Side-chain substitutions in a minibinder against a STAS domain

The target was a STAS domain-containing protein from Gammaproteobacteria, possibly a single domain of it, with the sequence: MSTEIKLPENLTIHHIEDHFNELNQLFNNAENAIKIEASAVETIDSAGLQTLLVLIKNSRDNEKSISWENPVKIIQTSADKLGLSQALLLTSNSGPSIET

The starting design was an 83-residue minibinder with the sequence: SPSSYLNYLAYAERDEDGLNIYVIARGKRYRIDAENKSPEEILREVRKIIKKHDPSIKVDLKVLKDGDDEYYFFYFYDEDDDN

Backbone model:
């Protein structure tokens, strides 16, 4: 059973304590699969990216699968600038590497 | 400018040996062994790394606690953002 978790409009340092507490509870309560729904996101800064890193890493450490719904451009470009796209699981549109 | 802030990130990650702080600064990645360090000591080490790359960028640390867990949030800003 998958759980859809919707990101807030402003993933920034000014809101991070409330947003992290709410999101962390939602991610922890999800059982097996999490869909991160991002269509509402308007702004993100480094604290917002750190929040996503923590939530994704904690969920994967607890054997939960993570997928994105509507990963809006501001999230993708911000992650790419910091080299975090792979860690945030945002590289699904990259071509496959073939290694033998 | 907003692009200069996007060149810097710091985050905490715990492994079997303890707490680590990773700092990404202008394409370089640094690791701080933070297991027995206070938030103030950690922040000083992060600030030292950032100052090597850009002395105009300030960094602060917010620690959030949730039960037994601690979460470290670093944020980077220009000196003129500090009233």
């Amino acid at each position: 059973m998958s759980t859809e978790i919707k990101l807030p409009e402003n993933l920034t340092i000014h809101h991070i304590e409330d947003h992290f507490n709410e999101l962390n509870q939602l991610f922890n309560n999800a059982e097996n699969a999490i869909k991160i729904e991002a269509s509402a996101v308007e702004t993100i800064d480094s604290a917002g990216l750190q929040t996503l890193l923590v939530l994704i890493k904690n969920s994967r450490d607890n054997e939960k699968s993570i997928s994105w719904e509507n990963p809006v451009k501001i999230i993708q470009t911000s992650a790419d600038k910091l080299g975090l796209s792979q860690a945030l699981l945002l590289t699904s549109n990259s071509g496959p590497s073939i290694e033998t | 400018s907003p692009s200069s802030y996007l060149n810097y990130l710091a985050y905490a990650e715990r492994d079997e040996d303890g707490l680590n702080i990773y700092v990404i600064a202008r394409g370089k990645r640094y690791r701080i062994d933070a297991e027995n360090k206070s938030p103030e000591e950690i922040l000083r080490e992060v600030r030292k790394i950032i100052k090597k790359h850009d002395p105009s960028i300030k960094v602060d640390l917010k620690v959030l606690k949730d039960g037994d867990d601690e979460y470290y949030f670093f944020y980077f800003y220009d000196e003129d953002d500090d009233n």

The site on the target was mostly helical. It took in a stretch from Ile13 to Asn24, another from Ser46 to Asn58, and a short one from Lys81 to Leu84. All structures and outcomes here were computed rather than measured, with each sequence change judged from a prediction of the complex. Each round altered the working design, meaning the best sequence so far, and was compared with it. At the outset, the binder could not be placed on the target with confidence.

Round 1. The predicted change in binding for Phe73→Asp/Phe76→Leu was a decrease. Both positions lay on the binder's fifth strand, where aromatic rings gave way to a small acid and a branched aliphatic group. Neither sequence had a reliable pose, so contacts could not explain the result. The starting sequence remained the working design.

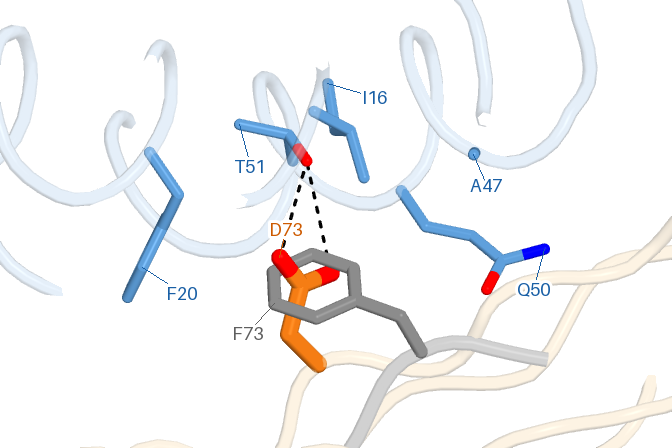
Phe73→Asp near target Ile16, Phe20, Ala47, Gln50 and Thr51, with the old side chain in gray, the new one in orange and target residues in blue. Only one of the repeated predictions is pictured each time, with dashes for its possible hydrogen bonds; the text goes by what most predictions agree on, which may be fewer bonds.

Round 2. Compared with the working design, the binder carrying Leu9→Phe showed a predicted gain in affinity. A credible pose emerged, with the new ring on the binder's first strand lying against target Leu49, Gln50, Leu53, Leu82 and Leu84. This leucine-rich patch offered a mostly nonpolar surface, and a broad phenyl ring probably covered it more fully than leucine could. As the sole substitution, Phe9 earned the credit and was carried forward.

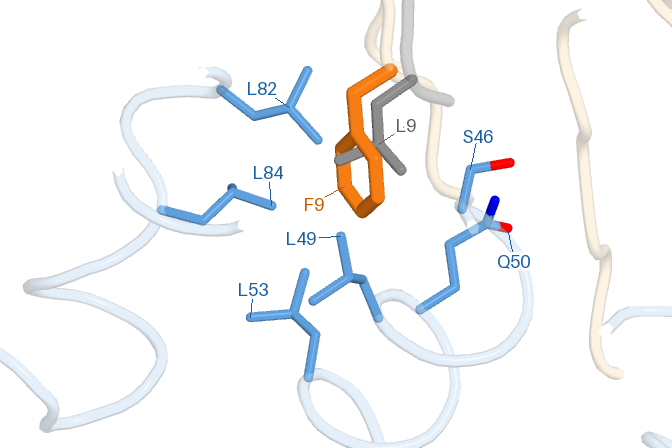
Leu9→Phe among target Ser46, Leu49, Gln50, Leu53, Leu82 and Leu84.

Round 3. With Phe9→Ile/Lys62→Arg/Phe73→Leu, the binder was predicted to bind far less tightly, and its pose became uncertain. Binder Phe9 had covered the leucine patch, while Phe73 had rested on target Phe20, Gln50 and Thr51. Lys62, on the fourth strand, had only grazed target Ile13, Ile16 and Glu17. Shrinking both rings seemed a likelier cause than exchanging one positive side chain for another, though the effects were not separated. The variant was dropped.

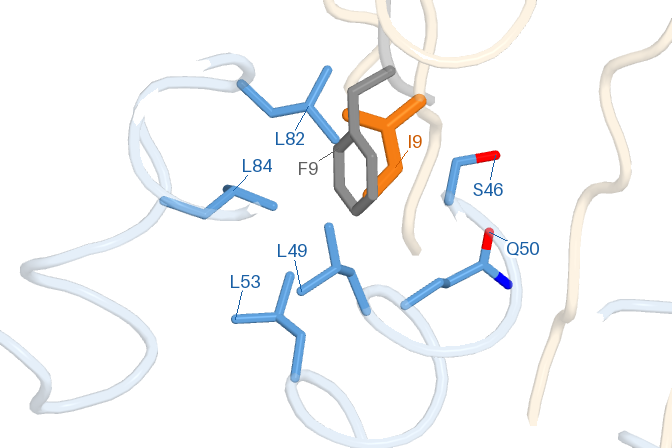
Phe9→Ile beside target Leu49, Gln50, Leu53, Leu82 and Leu84.

Round 4. The computed verdict on Asn7→Leu/Asp66→Gln was that binding improved. On the binder's fourth strand, Asp66 had hydrogen-bonded to target Asn24. Gln66 kept that bond, added one to target Asn21 and leaned against target Phe20. Glutamine is longer than aspartate and can donate as well as accept hydrogen bonds, which plausibly suited these asparagines. In the binder's loop, Asn7 had brushed target Lys81 and Leu82, and Leu7 merely brushed Leu82. The contacts pointed toward Gln66, but the pair was tested together and both were kept.

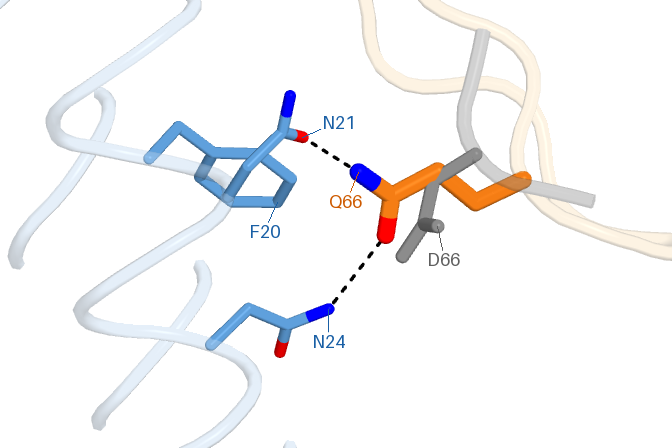
Asp66→Gln with target Phe20, Asn21 and Asn24.

Round 5. For Glu13→Thr/Leu64→Ile/Phe73→His, the predicted change in binding was a large decrease, and no dependable pose remained. Binder Glu13, on the first strand, had been in light contact with target Lys57. Leu64, on the fourth, had lain against target Glu17 and Phe20, and Phe73 against target Ile16, Phe20, Gln50 and Thr51. A smaller, polar imidazole may have fitted poorly between those nonpolar groups, and isoleucine's branch near the backbone may have disturbed the packing beside target Phe20. None was retained.

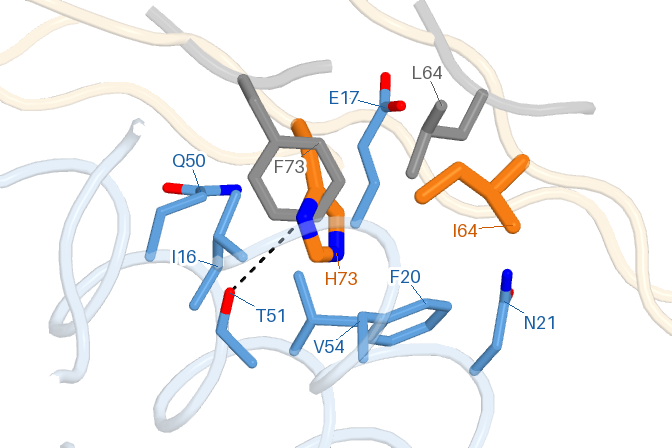
Phe73→His and Leu64→Ile near target Ile16, Glu17, Phe20, Gln50 and Thr51.

Round 6. Relative to the working design, the binder carrying Leu6→Pro/Tyr71→Phe/Phe74→Leu showed a large predicted loss of affinity. On the binder's fifth strand, Tyr71 had met target Phe20 and Val54, whereas Phe71 met only Val54. The backbone of binder residue 74 kept its hydrogen bond to target Ser46 but lost that to Gln50. In the loop, a faint contact with target Leu82 gave way to faint ones with Ile44 and Ser78. Binder Gln66, though unaltered, lost its bond to target Asn21. Such scattered losses suggested that the binder had shifted, and the set was discarded.

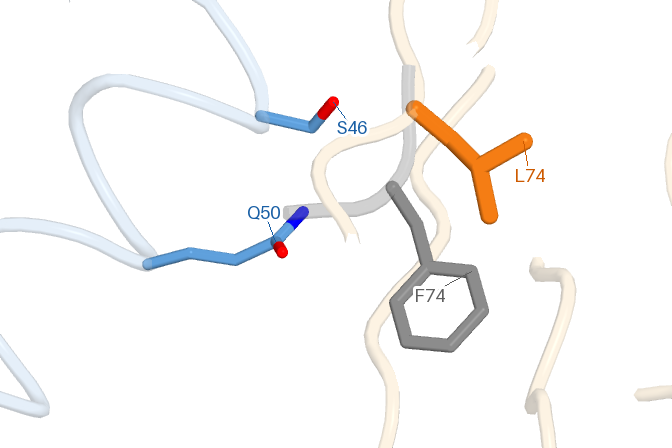
Phe74→Leu with target Ser46 and Gln50.

Round 7. With Leu7→Met/Phe73→Val, the binder appeared in the prediction to hold the target far less tightly, and it could no longer be placed reliably. Binder Leu7 had made only glancing contact with target Leu82, while Phe73 had spanned target Ile16, Phe20, Gln50 and Thr51. Valine is hydrophobic but was probably too short to fill that space, making it the stronger suspect. The working design stood.

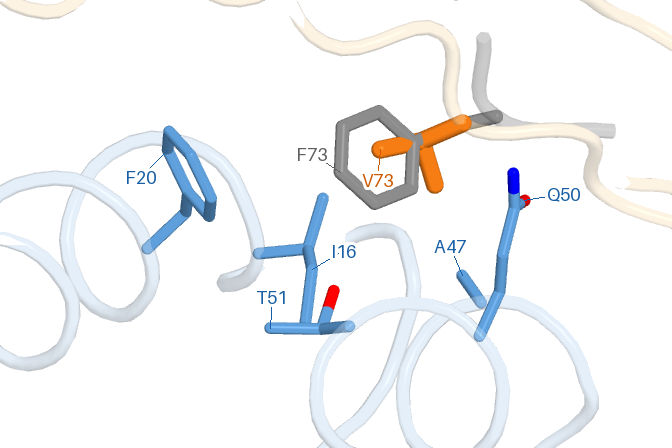
Phe73→Val near target Ile16, Phe20, Ala47, Gln50 and Thr51.

Round 8. The verdict on Pro2→Ser was that predicted binding held about steady. This loop position near the binder's amino terminus made no lasting contact with the target in either form. Replacing a rigid residue with a flexible, polar one apparently mattered little there, and Pro2 stayed.

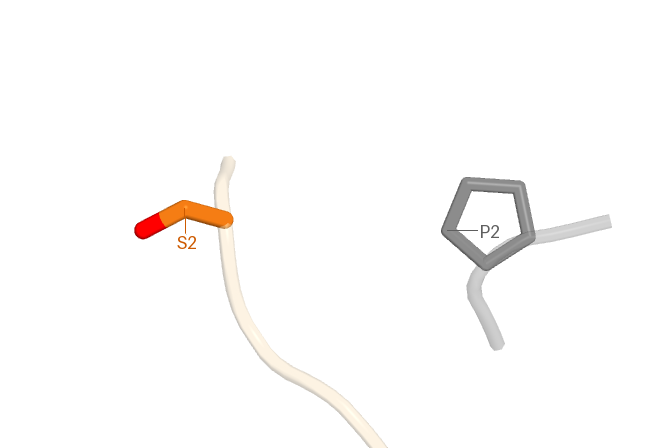
Pro2→Ser, with the old binder laid onto the new pose and no target residue near enough to draw.

Round 9. The predicted change in binding for Glu13→Asp was essentially nil. Binder Glu13 had only skimmed target Lys57, whereas the shorter Asp13 sat against it and formed a salt bridge. An exposed ion pair competes with water, which may explain why the closer contact brought no clear benefit. Glu13 was kept.

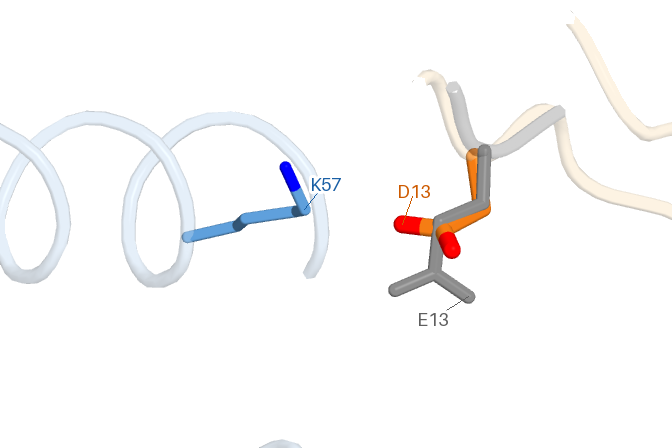
Glu13→Asp with target Lys57.

Round 10. Against the working design, the binder carrying Phe9→His/Phe76→Asn showed a loss of computed affinity. Binder Phe9 had contacted target Ser46, Leu49, Gln50, Leu53, Leu82 and Leu84, but His9 retained only Leu82. Binder Phe76 had just reached target Ser46, and Asn76 made no consistent contact. The retreat from the leucine patch suggested that a ring at position 9 also needed to be nonpolar. Neither substitution was adopted.

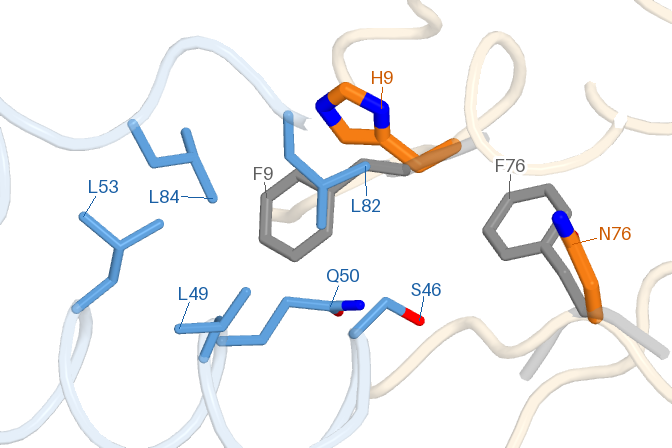
Phe9→His and Phe76→Asn near target Ser46, Leu49, Gln50, Leu53, Leu82 and Leu84.

Round 11. With Tyr72→Asn/Phe74→Thr/Tyr75→Met, the binder was expected to bind much less tightly, and the pose became unreliable. All three lay on its fifth strand. Tyr72 had grazed target Gln50, the backbone of Phe74 had hydrogen-bonded to target Ser46 and Gln50, and Tyr75 had rested on target Ile13 and Asp45. Threonine offers the same backbone groups, so the damage may have come from lost packing or from a strand less firmly held without its aromatic residues. The variant was set aside.

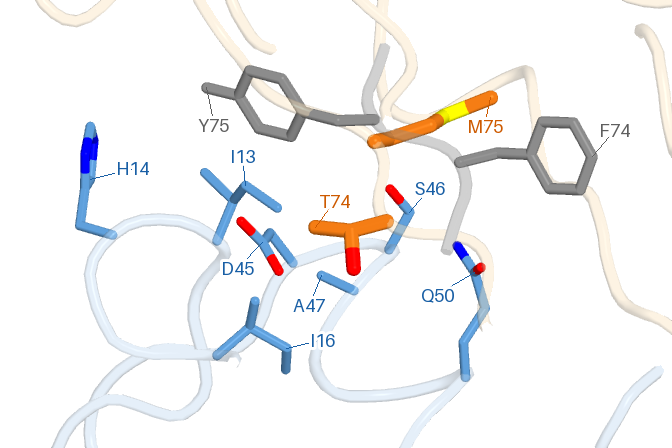
Phe74→Thr and Tyr75→Met, laid onto the earlier design's pose, near target Ile13, Asp45, Ser46 and Gln50.

Round 12. The modelled verdict on Leu6→Glu/Asp60→Gly/Lys62→Arg was that binding improved greatly. In the binder's loop, Leu6 had scarcely reached target Leu82, while Glu6 formed a salt bridge with target Lys81. Binder Lys62 had already lain against target Glu17 and paired with its charge, and Arg62 preserved the salt bridge. Position 60, on the fourth strand, had no stable target contact before or after. The new charge pair was the most visible explanation, although arginine's broader charged group or the removal of Asp60 could also have helped. All three entered the working design.

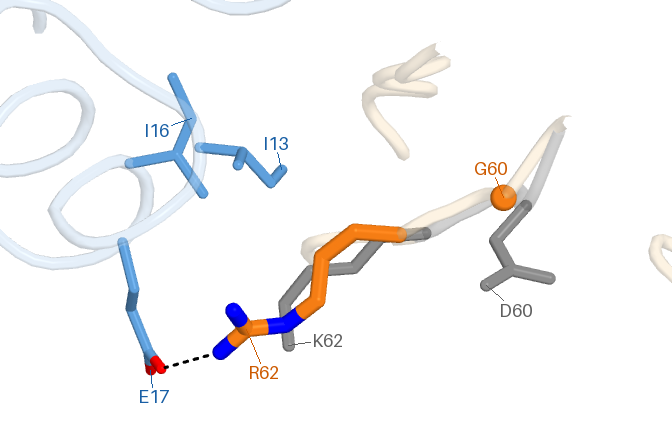
Lys62→Arg and Asp60→Gly near target Ile13, Ile16 and Glu17.

Round 13. For Ile24→Val/Arg62→Asn/Phe74→Leu, the computed change in binding was a steep decrease. Short, neutral Asn62 gave up the binder's salt bridge to target Glu17 and only brushed target Ile13. The backbone of binder Leu74 bonded to target Gln50 but no longer to Ser46, and binder Phe76 also came away from that serine. On the second strand, Ile24 had lightly touched target Leu82 and Leu84, and Val24 touched only Leu82. As in round 6, Leu74 accompanied a lost backbone bond, hinting that this side chain helped position the strand. The set was rejected.

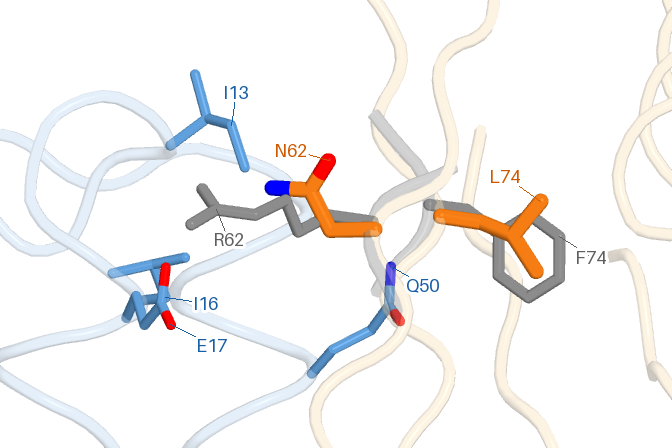
Phe74→Leu and Arg62→Asn near target Ile13, Ile16, Glu17 and Gln50.

Round 14. Compared with the working design, the binder carrying Glu6→Leu/Ile24→Ala/Phe74→Trp lost predicted affinity. Binder Leu6 gave up the salt bridge to target Lys81, instead settling against target Asp45, Leu49 and Ser78, with a backbone hydrogen bond to Ser78. Neighbouring Tyr5 came to rest on target Thr77, Ser78 and Lys81. Binder Trp74 preserved the backbone bonds and added packing on target Gln50, while Ala24 kept only a slight contact with target Leu82. The added contacts may have failed to repay the lost charge pair, or the small alanine may have loosened the binder's own fold. Nothing was carried forward.

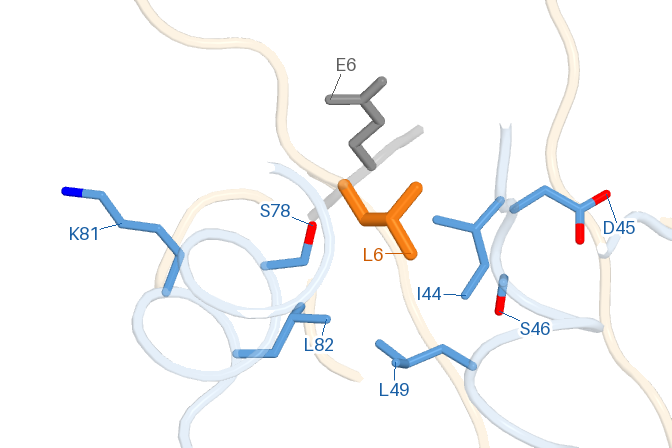
Glu6→Leu near target Asp45, Leu49, Ser78, Lys81 and Leu82.

Round 15. With Phe9→Tyr/Tyr72→Glu, the binder was modelled as binding far less tightly, with no trustworthy pose. Tyrosine added only a hydroxyl to the binder's ring, but the target's leucine patch may have offered it neither room nor a hydrogen-bonding partner. Binder Glu72 also put a charge where an aromatic residue had lightly contacted target Gln50. Either could have been responsible, and both were dropped.

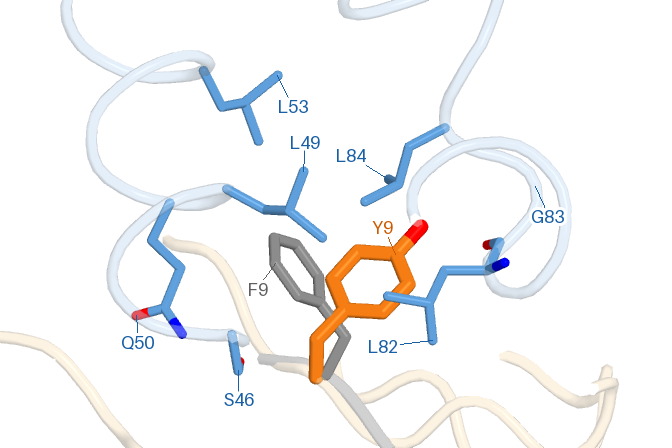
Phe9→Tyr, laid onto the earlier design's pose, near target Leu49, Gln50, Leu53, Leu82 and Leu84.

Round 16. The verdict on Leu7→Phe/Ala10→Gln/Leu64→Phe was that predicted binding worsened. Binder position 7 still only grazed target Lys81 and Leu82, and position 10, on the first strand, kept its backbone hydrogen bond to target Gln50. Binder Phe64 stayed against target Glu17 but lost the contact that leucine had made with Phe20, perhaps because the rigid ring fitted less well. Elsewhere, binder Glu6 gained packing on target Lys81, and Arg62 gained a hydrogen bond to the backbone of target Ile13. These gains were evidently insufficient, and the working design was unchanged.

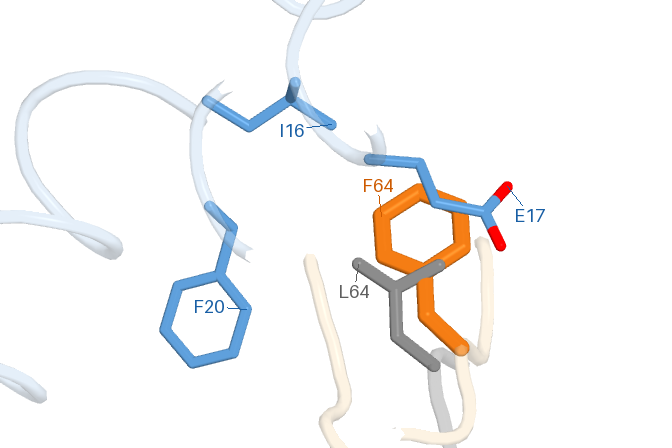
Leu64→Phe with target Ile16, Glu17 and Phe20.

Round 17. The predicted change in binding for Glu6→Leu/Phe9→Leu/Tyr75→His was a large decrease. Binder Leu6 replaced the salt bridge to target Lys81 with marginal contacts to Lys81 and Leu82. Binder Leu9 covered much of the leucine patch but fell short of target Leu53, in keeping with round 2. His75 still rested on target Ile13, and binder Phe74 gained packing on target Gln50, but the unaltered Arg62 lost its salt bridge to target Glu17. Weaker charge pairing and reduced nonpolar coverage together offered a plausible explanation. The variant was not kept.

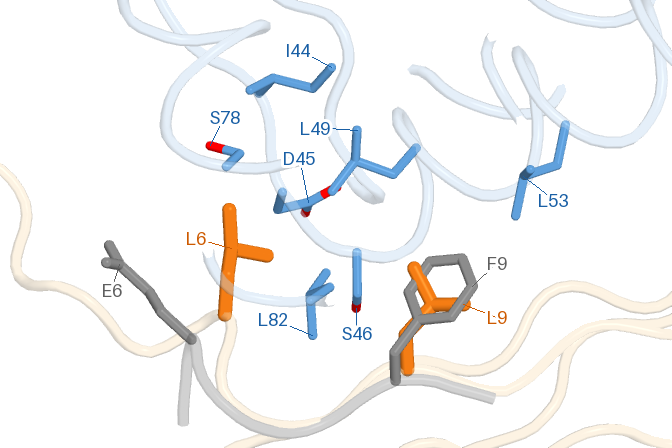
Phe9→Leu and Glu6→Leu near target Asp45, Leu49, Leu53, Ser78 and Leu82.

The best design overall was the one from round 12, with the sequence: SPSSYELYFAYAERDEDGLNIYVIARGKRYRIDAENKSPEEILREVRKIIKKHDPSIKVGLRVLKQGDDEYYFFYFYDEDDDN

It differed from the start by Leu6→Glu/Asn7→Leu/Leu9→Phe/Asp60→Gly/Lys62→Arg/Asp66→Gln. Its predicted binding was far better, and its interface was modelled with confidence.

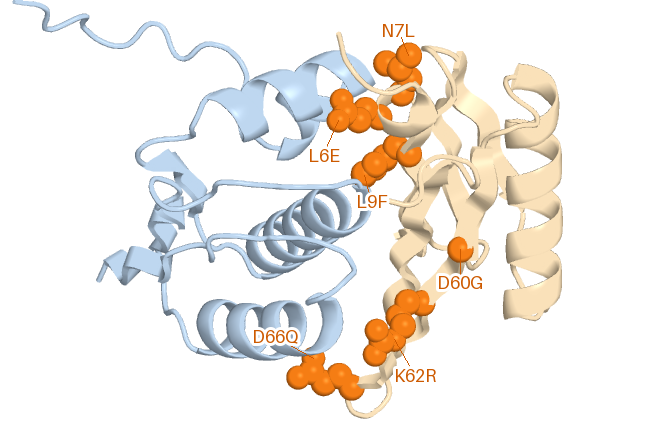
The whole final complex, with the target in pale blue, the binder in pale orange and the side chains that differ from the start as orange spheres.

The predictions favored a binder with a phenylalanine on each of two nonpolar areas of the target. Binder Phe9, the only improvement traced to a single substitution, covered the patch around target Leu49, Leu53, Leu82 and Leu84, with Tyr11 also resting on Leu53. Binder Phe73 lay against target Ile16, Phe20, Gln50 and Thr51, supported by Leu64 and Tyr71 on target Phe20 and by Tyr75 on target Ile13. Between these areas, the backbone of binder Ala10 hydrogen-bonded to target Gln50, and that of Phe74 to Ser46 and Gln50, with binder Phe76 lying against Ser46.

Around this core, the predictions favored complementary polar residues: binder Glu6 opposite target Lys81, Arg62 opposite Glu17, Gln66 beside Asn24, and either acid at binder position 13 opposite Lys57. They disfavored variants with smaller or more polar residues at binder positions 9 and 73, with replacements for Leu64 or Phe74, or without the charge at 6 or 62. Most of those variants carried several substitutions, so the individual preferences remained inferences. Extra contacts alone did not ensure better predicted binding, and the safer course was to keep the rings, backbone bonds and charge pairs in place together.